User: The target is a GNAT-family acetyltransferase from Eubacteriales: MYLKELWLCNDNDIYALFQSFPANENGFMNEAKDMPRDIFKQWVQKSEQAAMGIGLPAWKVPQTTYVLFNNDNKAVGVFKLRHYLNENLRNGSGHIGFGIGAAFRRQGYATAGLKLCLEKAKERGIDLAYLSCYKYNTGSLKAMLNCGAYIDHEDEQEYYTRIPLK

The starting design is a 66-residue minibinder: DHEFDFKDVPVPVAKDLADYIRMVLRKAKRSGPEERERLIRELLDQLEDAGYHRLAARVAAYAAEN

Predicted complex (target, then binder):
């Protein structure tokens, strides 16, 4: 299985995955929900600009969106990697957010995809990956722990985790 | 009937971000259903991209109620 940068994906291979996510699930926002095919193709191509940091307001950082493909070359999940932390990310959602398509959950894809995404983070010089999840989202937490995460702190709603990449 | 309240967010919201959110929400209230949905979707996408998922969730709940 492998990660592929969103703008390098054939939009026909990933459209169904993006339509399978709700618009908002457990803090994972799917801006592509209900997009017509021509708008979706443009949206896929524009994701390269976000990774290059082009046109970002001061409250955003560059990020790369990856699609996880399984051994049958089916798109099964989405992983977002922010290239560095601003104040909001450091105290909140951190470097990495991810979602697995409902039909593909509880098959180890979250753990496997997160390991691959952490390799991408290490290549960028990230030594300590910041993540978070809602406390009720036990699937996300298990994937983080399986990748070597520790819980750094929590608030009423979320665990804030760290994964050393040395 | 009531305006969006920034008081209970877990991370401070800078003035320019708060102004952006207010501007989009006011424009959405004055728009027809299709344009309102487009504006809210775009706002939520921008907040998620910036890592404001808790704020995005509150904005989504507010928009659904108002």
């Amino acid at each position: 299985m492998y990660l592929k940068e969103l703008w390098l994906c054939n939009d026909n291979d990933i459209y169904a995955l993006f339509q399978s996510f709700p618009a908002n699930e457990n803090g994972f926002m799917n801006e592509a929900k209900d997009m017509p095919r021509d708008i979706f193709k443009q949206w896929v191509q524009k994701s390269e600009q976000a990774a290059m940091g082009i046109g970002l307001p001061a409250w955003k950082v560059p990020q790369t969106t990856y699609v996880l493909f399984n051994n049958d070359n089916k798109a099964v999940g989405v992983f977002k990697l922010r290239h560095y932390l601003n104040e909001n990310l450091r105290n909140g959602s951190g470097h990495i957010g991810f979602g697995i398509g409902a039909a593909f959950r509880r098959q180890g894809y979250a753990t496997a995809g997160l390991k691959l995404c952490l390799e991408k983070a290490k290549e960028r010089g990230i030594d300590l990956a910041y993540l978070s999840c809602y406390k009720y989202n036990t699937g996300s937490l298990k994937a983080m722990l399986n990748c070597g995460a520790y819980i750094d702190h929590e608030d009423e709603q979320e665990y804030y985790t760290r994964i050393p990449l040395k | 009937d009531h305006e969006f309240d920034f008081k209970d967010v877990p991370v401070p919201v800078a003035k320019d971000l708060a102004d952006y959110i207010r501007m989009v929400l006011r424009k959405a209230k004055r728009s027809g259903p299709e344009e309102r949905e487009r504006l809210i979707r775009e706002l939520l996408d921008q907040l998620e991209d910036a890592g404001y998922h808790r704020l995005a969730a509150r904005v989504a709940a507010y928009a659904a109620e108002n």

How does it sit?

Reply: All structures and binding effects here come from computed models of the complex, not from measurement. The binder's second helix runs past target M29, E31, K33 and K60. Binder L17, Y20, Q46, A50 and Y52 gather around target W59, while the third helix reaches target E158. This design is the first baseline.

User: What does L17K + A50R do to the binder?

Reply: The predicted effect is negative. Both original residues rest against target W59, and with long, charged replacements no reliable pose emerges. That ring may prefer compact, nonpolar neighbours.

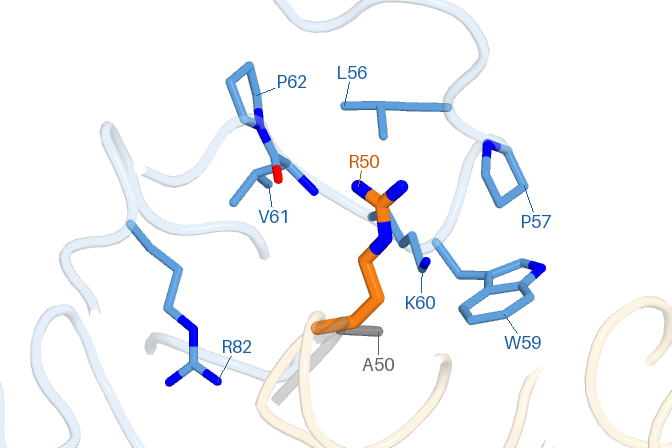
A50R near target W59 and K60, with the old side chain gray, the new one orange and target residues blue. In every panel, a dashed line is a polar contact in that particular model; a bond that most other predictions lack is treated as absent in the text.

User: And D16S + D49P?

Reply: It ranks worse, with uncertain placement. Binder D16 only grazes the target, but D49 pairs with target K60 and hydrogen-bonds to target Q63. Proline removes that charge and may distort the helix.

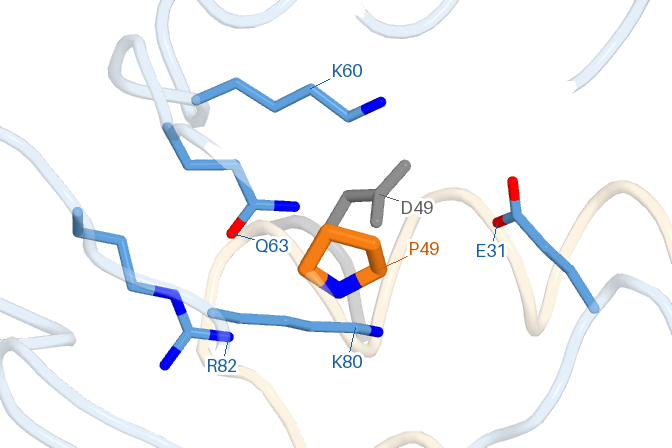
D49P near target K60, Q63 and K80.

User: What about L17R + R41D?

Reply: Predicted binding is weaker, and the pose is unresolved. Leucine's contact with target W59 is at stake again, and aspartate is probably too short to copy binder R41's hydrogen bond to the backbone of target K33.

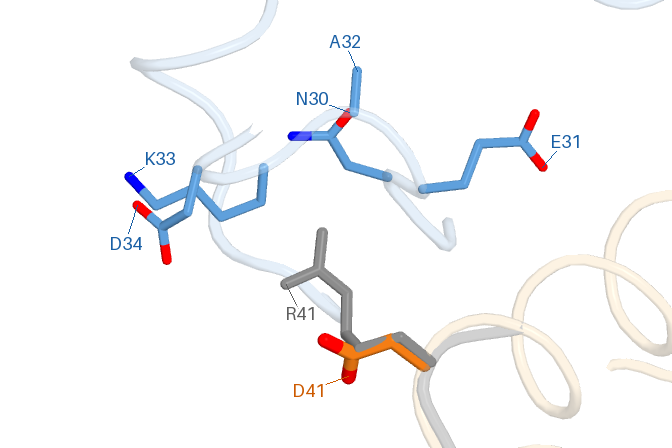
R41D near target E31, K33 and D34.

User: R41Q + A50G?

Reply: This variant is predicted to be damaging and has no dependable pose. Glutamine shortens the reach toward target K33, while glycine removes the methyl group against target W59 and K60, possibly loosening the helix too.

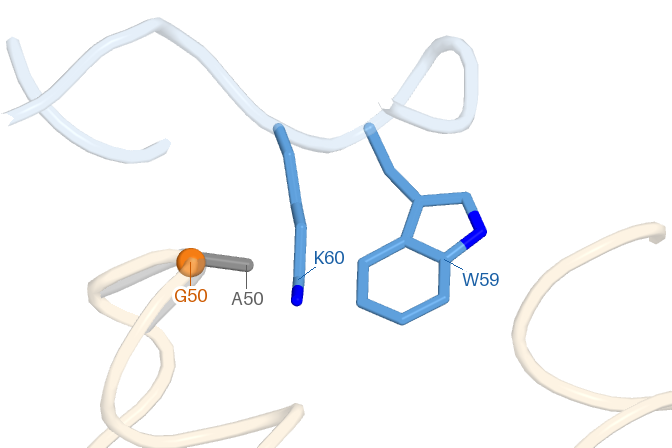
A50G beside target W59 and K60.

User: How does V11I + E48R fare?

Reply: It ranks about the same, so the baseline stays. Binder V11 originally touches target N88 and N91, and E48 meets target M29, K80 and R82. The variant sits differently, with neither replacement in steady contact, so these contacts don't explain the tie.

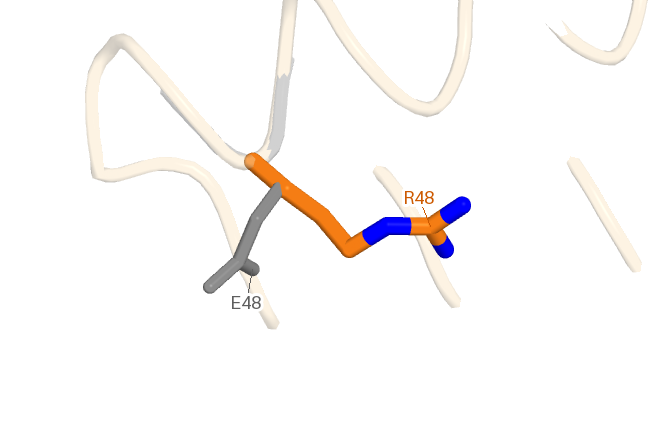
Close-up of binder mutation E48R.

User: And V11I + D16Y?

Reply: The modelled interface deteriorates, leaving no clear pose. Isoleucine enlarges the loop residue at target N88, and tyrosine adds bulk where aspartate brushes target A58 and W59. Crowding is possible, but neither mutation is tested alone.

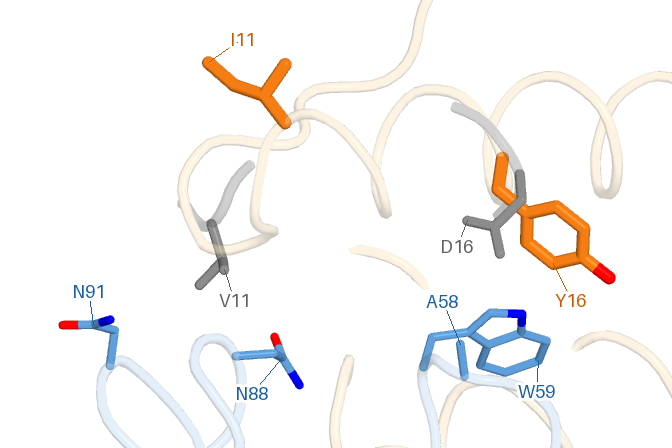
V11I + D16Y near target A58, W59, N88 and N91.

User: V11A + R54Y?

Reply: It ranks worse and cannot be placed reliably. Tyrosine cannot reproduce binder R54's salt bridges to target D155 and E158, while alanine offers less surface to target N88 and N91. Either loss could matter.

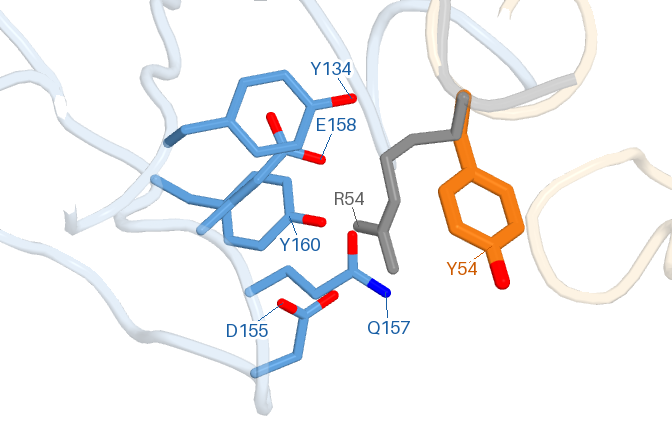
R54Y near target D155, Q157 and E158.

User: What happens with L17F + D45E?

Reply: The predicted effect is negative, with no trustworthy pose. Phenylalanine may fit target W59 poorly, and glutamate keeps the negative charge that binder D45 holds close to acidic target E31.

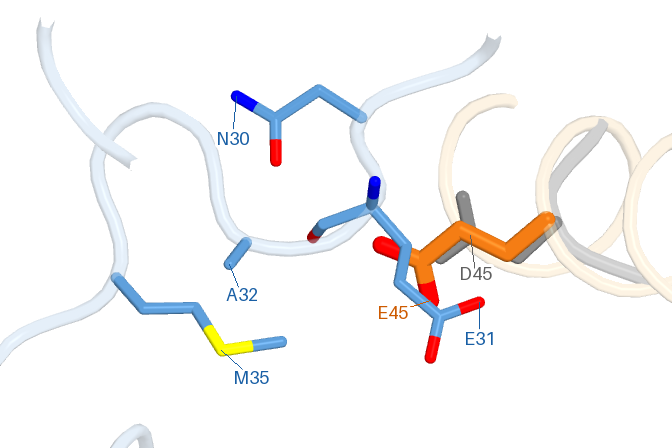
D45E near target N30 and E31.

User: And D45S + E65R?

Reply: Predicted binding is much stronger, and this becomes the baseline. Serine still touches target E31, plausibly without the repulsion. Binder position 65 has no steady contact either way, though its charge reversal may contribute.

Neighbouring contacts shift too. Binder D49 leaves target E31 and forms salt bridges with target K80 and R82, while binder R41 adds target A23 and D34. Binder V11 loses target N88, and binder E42 now lies near target E31.

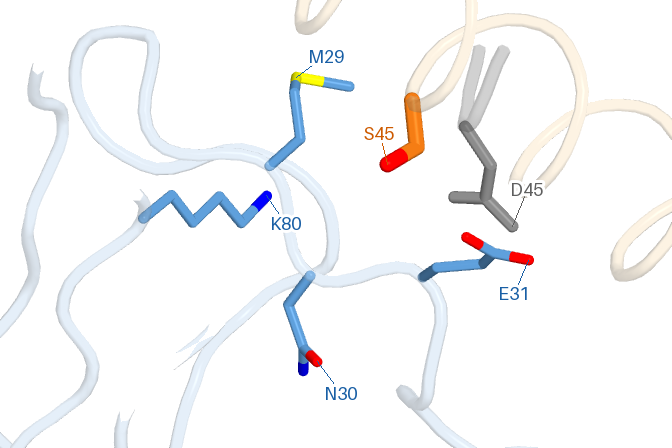
D45S near target M29, E31 and K80.

User: From there, what does Q46L + A50V do?

Reply: It ranks far worse, without a credible pose. In the baseline, binder Q46 lies against target W59 and K60, and A50 touches the same tryptophan while its backbone hydrogen-bonds to target N86. Leucine offers lysine no polar partner, and branched valine may crowd the site.

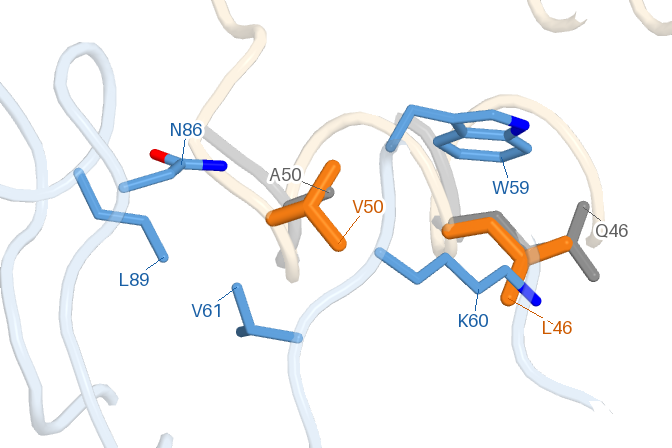
Q46L + A50V near target W59, K60 and N86.

User: E48G + D49S?

Reply: Predicted binding is weaker. The binder changes pose, and these positions give up target M29, Q63, K80 and R82. The small, neutral replacements probably cannot supply the same packing and salt bridges.

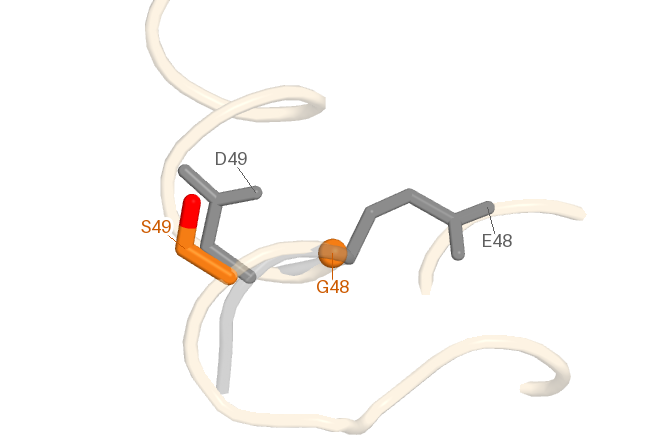
Close-up of binder mutations E48G + D49S.

User: How about Y20L + E48A?

Reply: The pair is predicted to be tolerated, ranking about level, and is not carried forward. Leucine keeps tyrosine's contact with target W59, and alanine keeps glutamate's with target M29. Simple nonpolar packing seems sufficient at both.

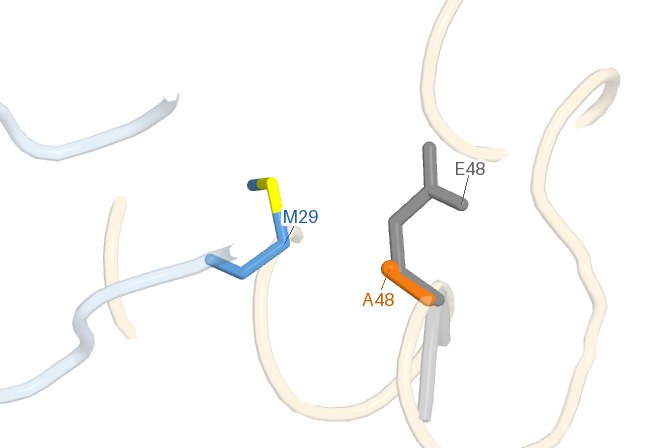
E48A beside target M29.

User: R41W + D49M?

Reply: The modelled interface deteriorates sharply, and placement becomes uncertain. Binder R41 pairs with target D34, and D49 with target K80 and R82. Hydrophobic replacements cannot form those salt bridges, which likely removes two anchors together.

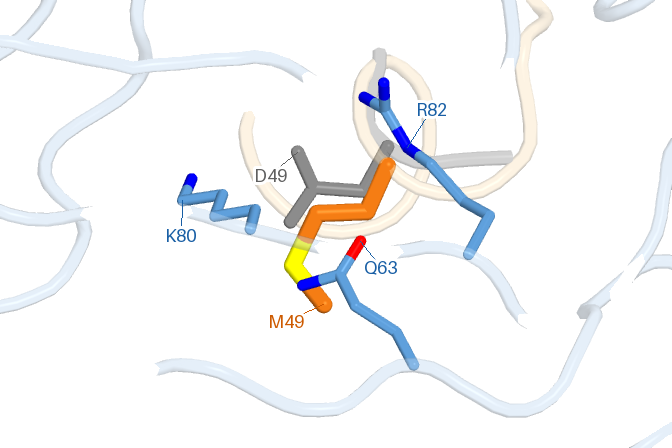
D49M near target Q63, K80 and R82.

User: What about G51A + H53Y?

Reply: The predicted effect is strongly negative. Binder G51 only skims target N88 and L89, as H53 does target Y134, and neither replacement holds a contact in the altered pose. Such light contacts explain little, though the turn between helices may need glycine's flexibility.

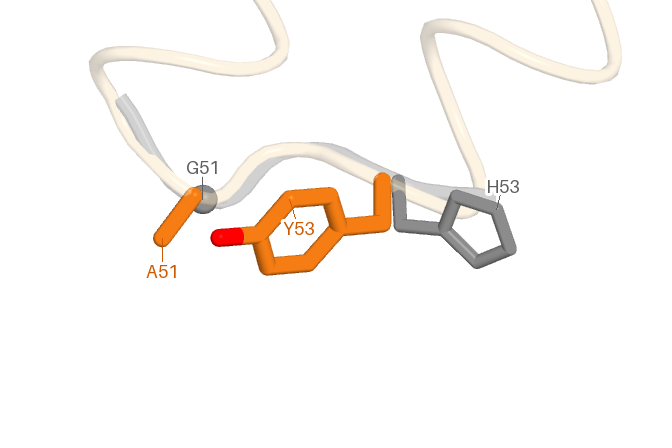
Close-up of binder mutations G51A + H53Y.

User: L17A + L47K?

Reply: This is predicted to be very damaging, with no convincing pose. Both leucines press against target W59. Shrinking one and charging the other probably dismantles the hydrophobic pocket around that ring.

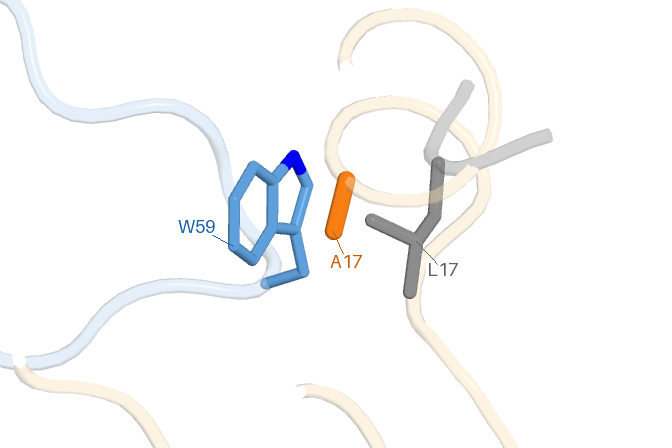
L17A beside target W59.

User: And L44I + Y52L?

Reply: It ranks far worse and sits differently. Binder position 52 still touches target W59, while position 44 loses its faint contact with target M29. The contacts hardly account for so large a drop, although side-chain shape may matter.

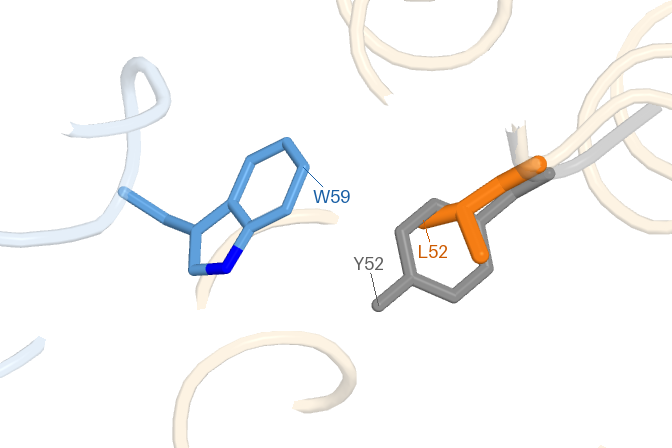
Y52L beside target W59.

User: L17R + D49R?

Reply: Predicted binding is much weaker. In a changed pose, binder R17 still reaches target W59, but R49 has no steady partner. Target K80 and R82, which pair with the aspartate, would be expected to repel arginine.

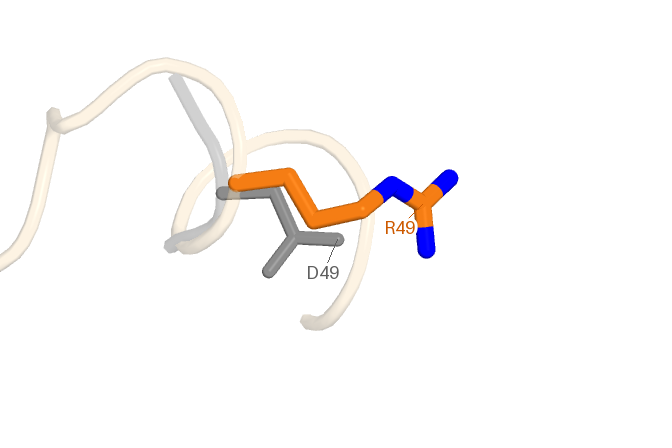
Close-up of binder mutation D49R.

User: What does Q46E + A57E do?

Reply: It is predicted to be advantageous and becomes the baseline. Binder E46 keeps glutamine's packing against target W59 and K60 and adds a salt bridge to that lysine. This is the likelier cause, since binder position 57 has no steady contact before or after, but the mutations are not separated. Elsewhere, binder R38 loses target P36, and binder E37 approaches like-charged target D34.

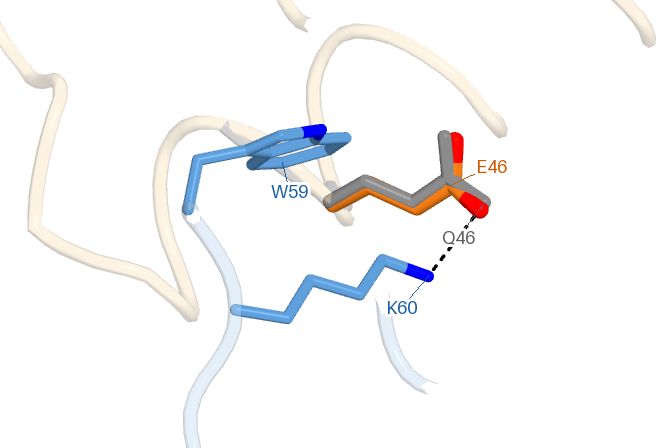
Q46E beside target W59 and K60.

User: Which design is best overall, and what does this target want?

Reply: The best carries D45S + Q46E + A57E + E65R and ranks far better than the start, with a confidently predicted interface: DHEFDFKDVPVPVAKDLADYIRMVLRKAKRSGPEERERLIRELLSELEDAGYHRLAERVAAYAARN

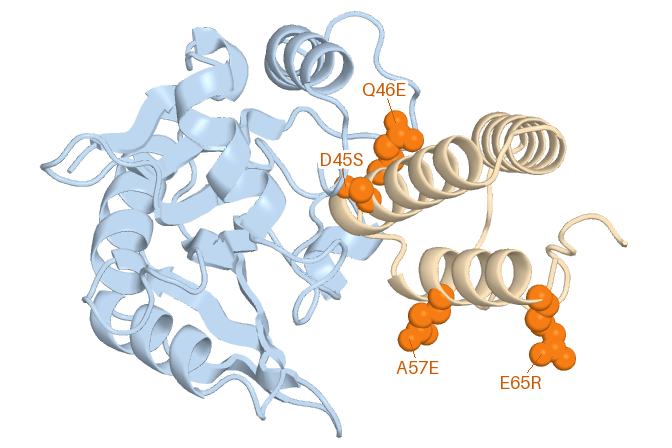
The final complex, with the target pale blue, the binder pale orange and side chains changed from the start as orange spheres.

The predictions favor a largely hydrophobic pocket for target W59, built from binder L17, Y20, L47, a small A50 and Y52. Along the second helix they favor complementary charges: binder R41 for target D34, E46 for target K60, and D49 for target K80 and R82. Small, neutral S45 suits the spot facing target E31, while leucine at binder position 20 and alanine at 48 are tolerated together.

Because every variant pairs two mutations, rules for single positions remain inferences. Still, the predictions argue against an acid at binder position 45, replacing R41 or D49, putting positive charge into the pocket, resizing A50, or altering the turn around G51.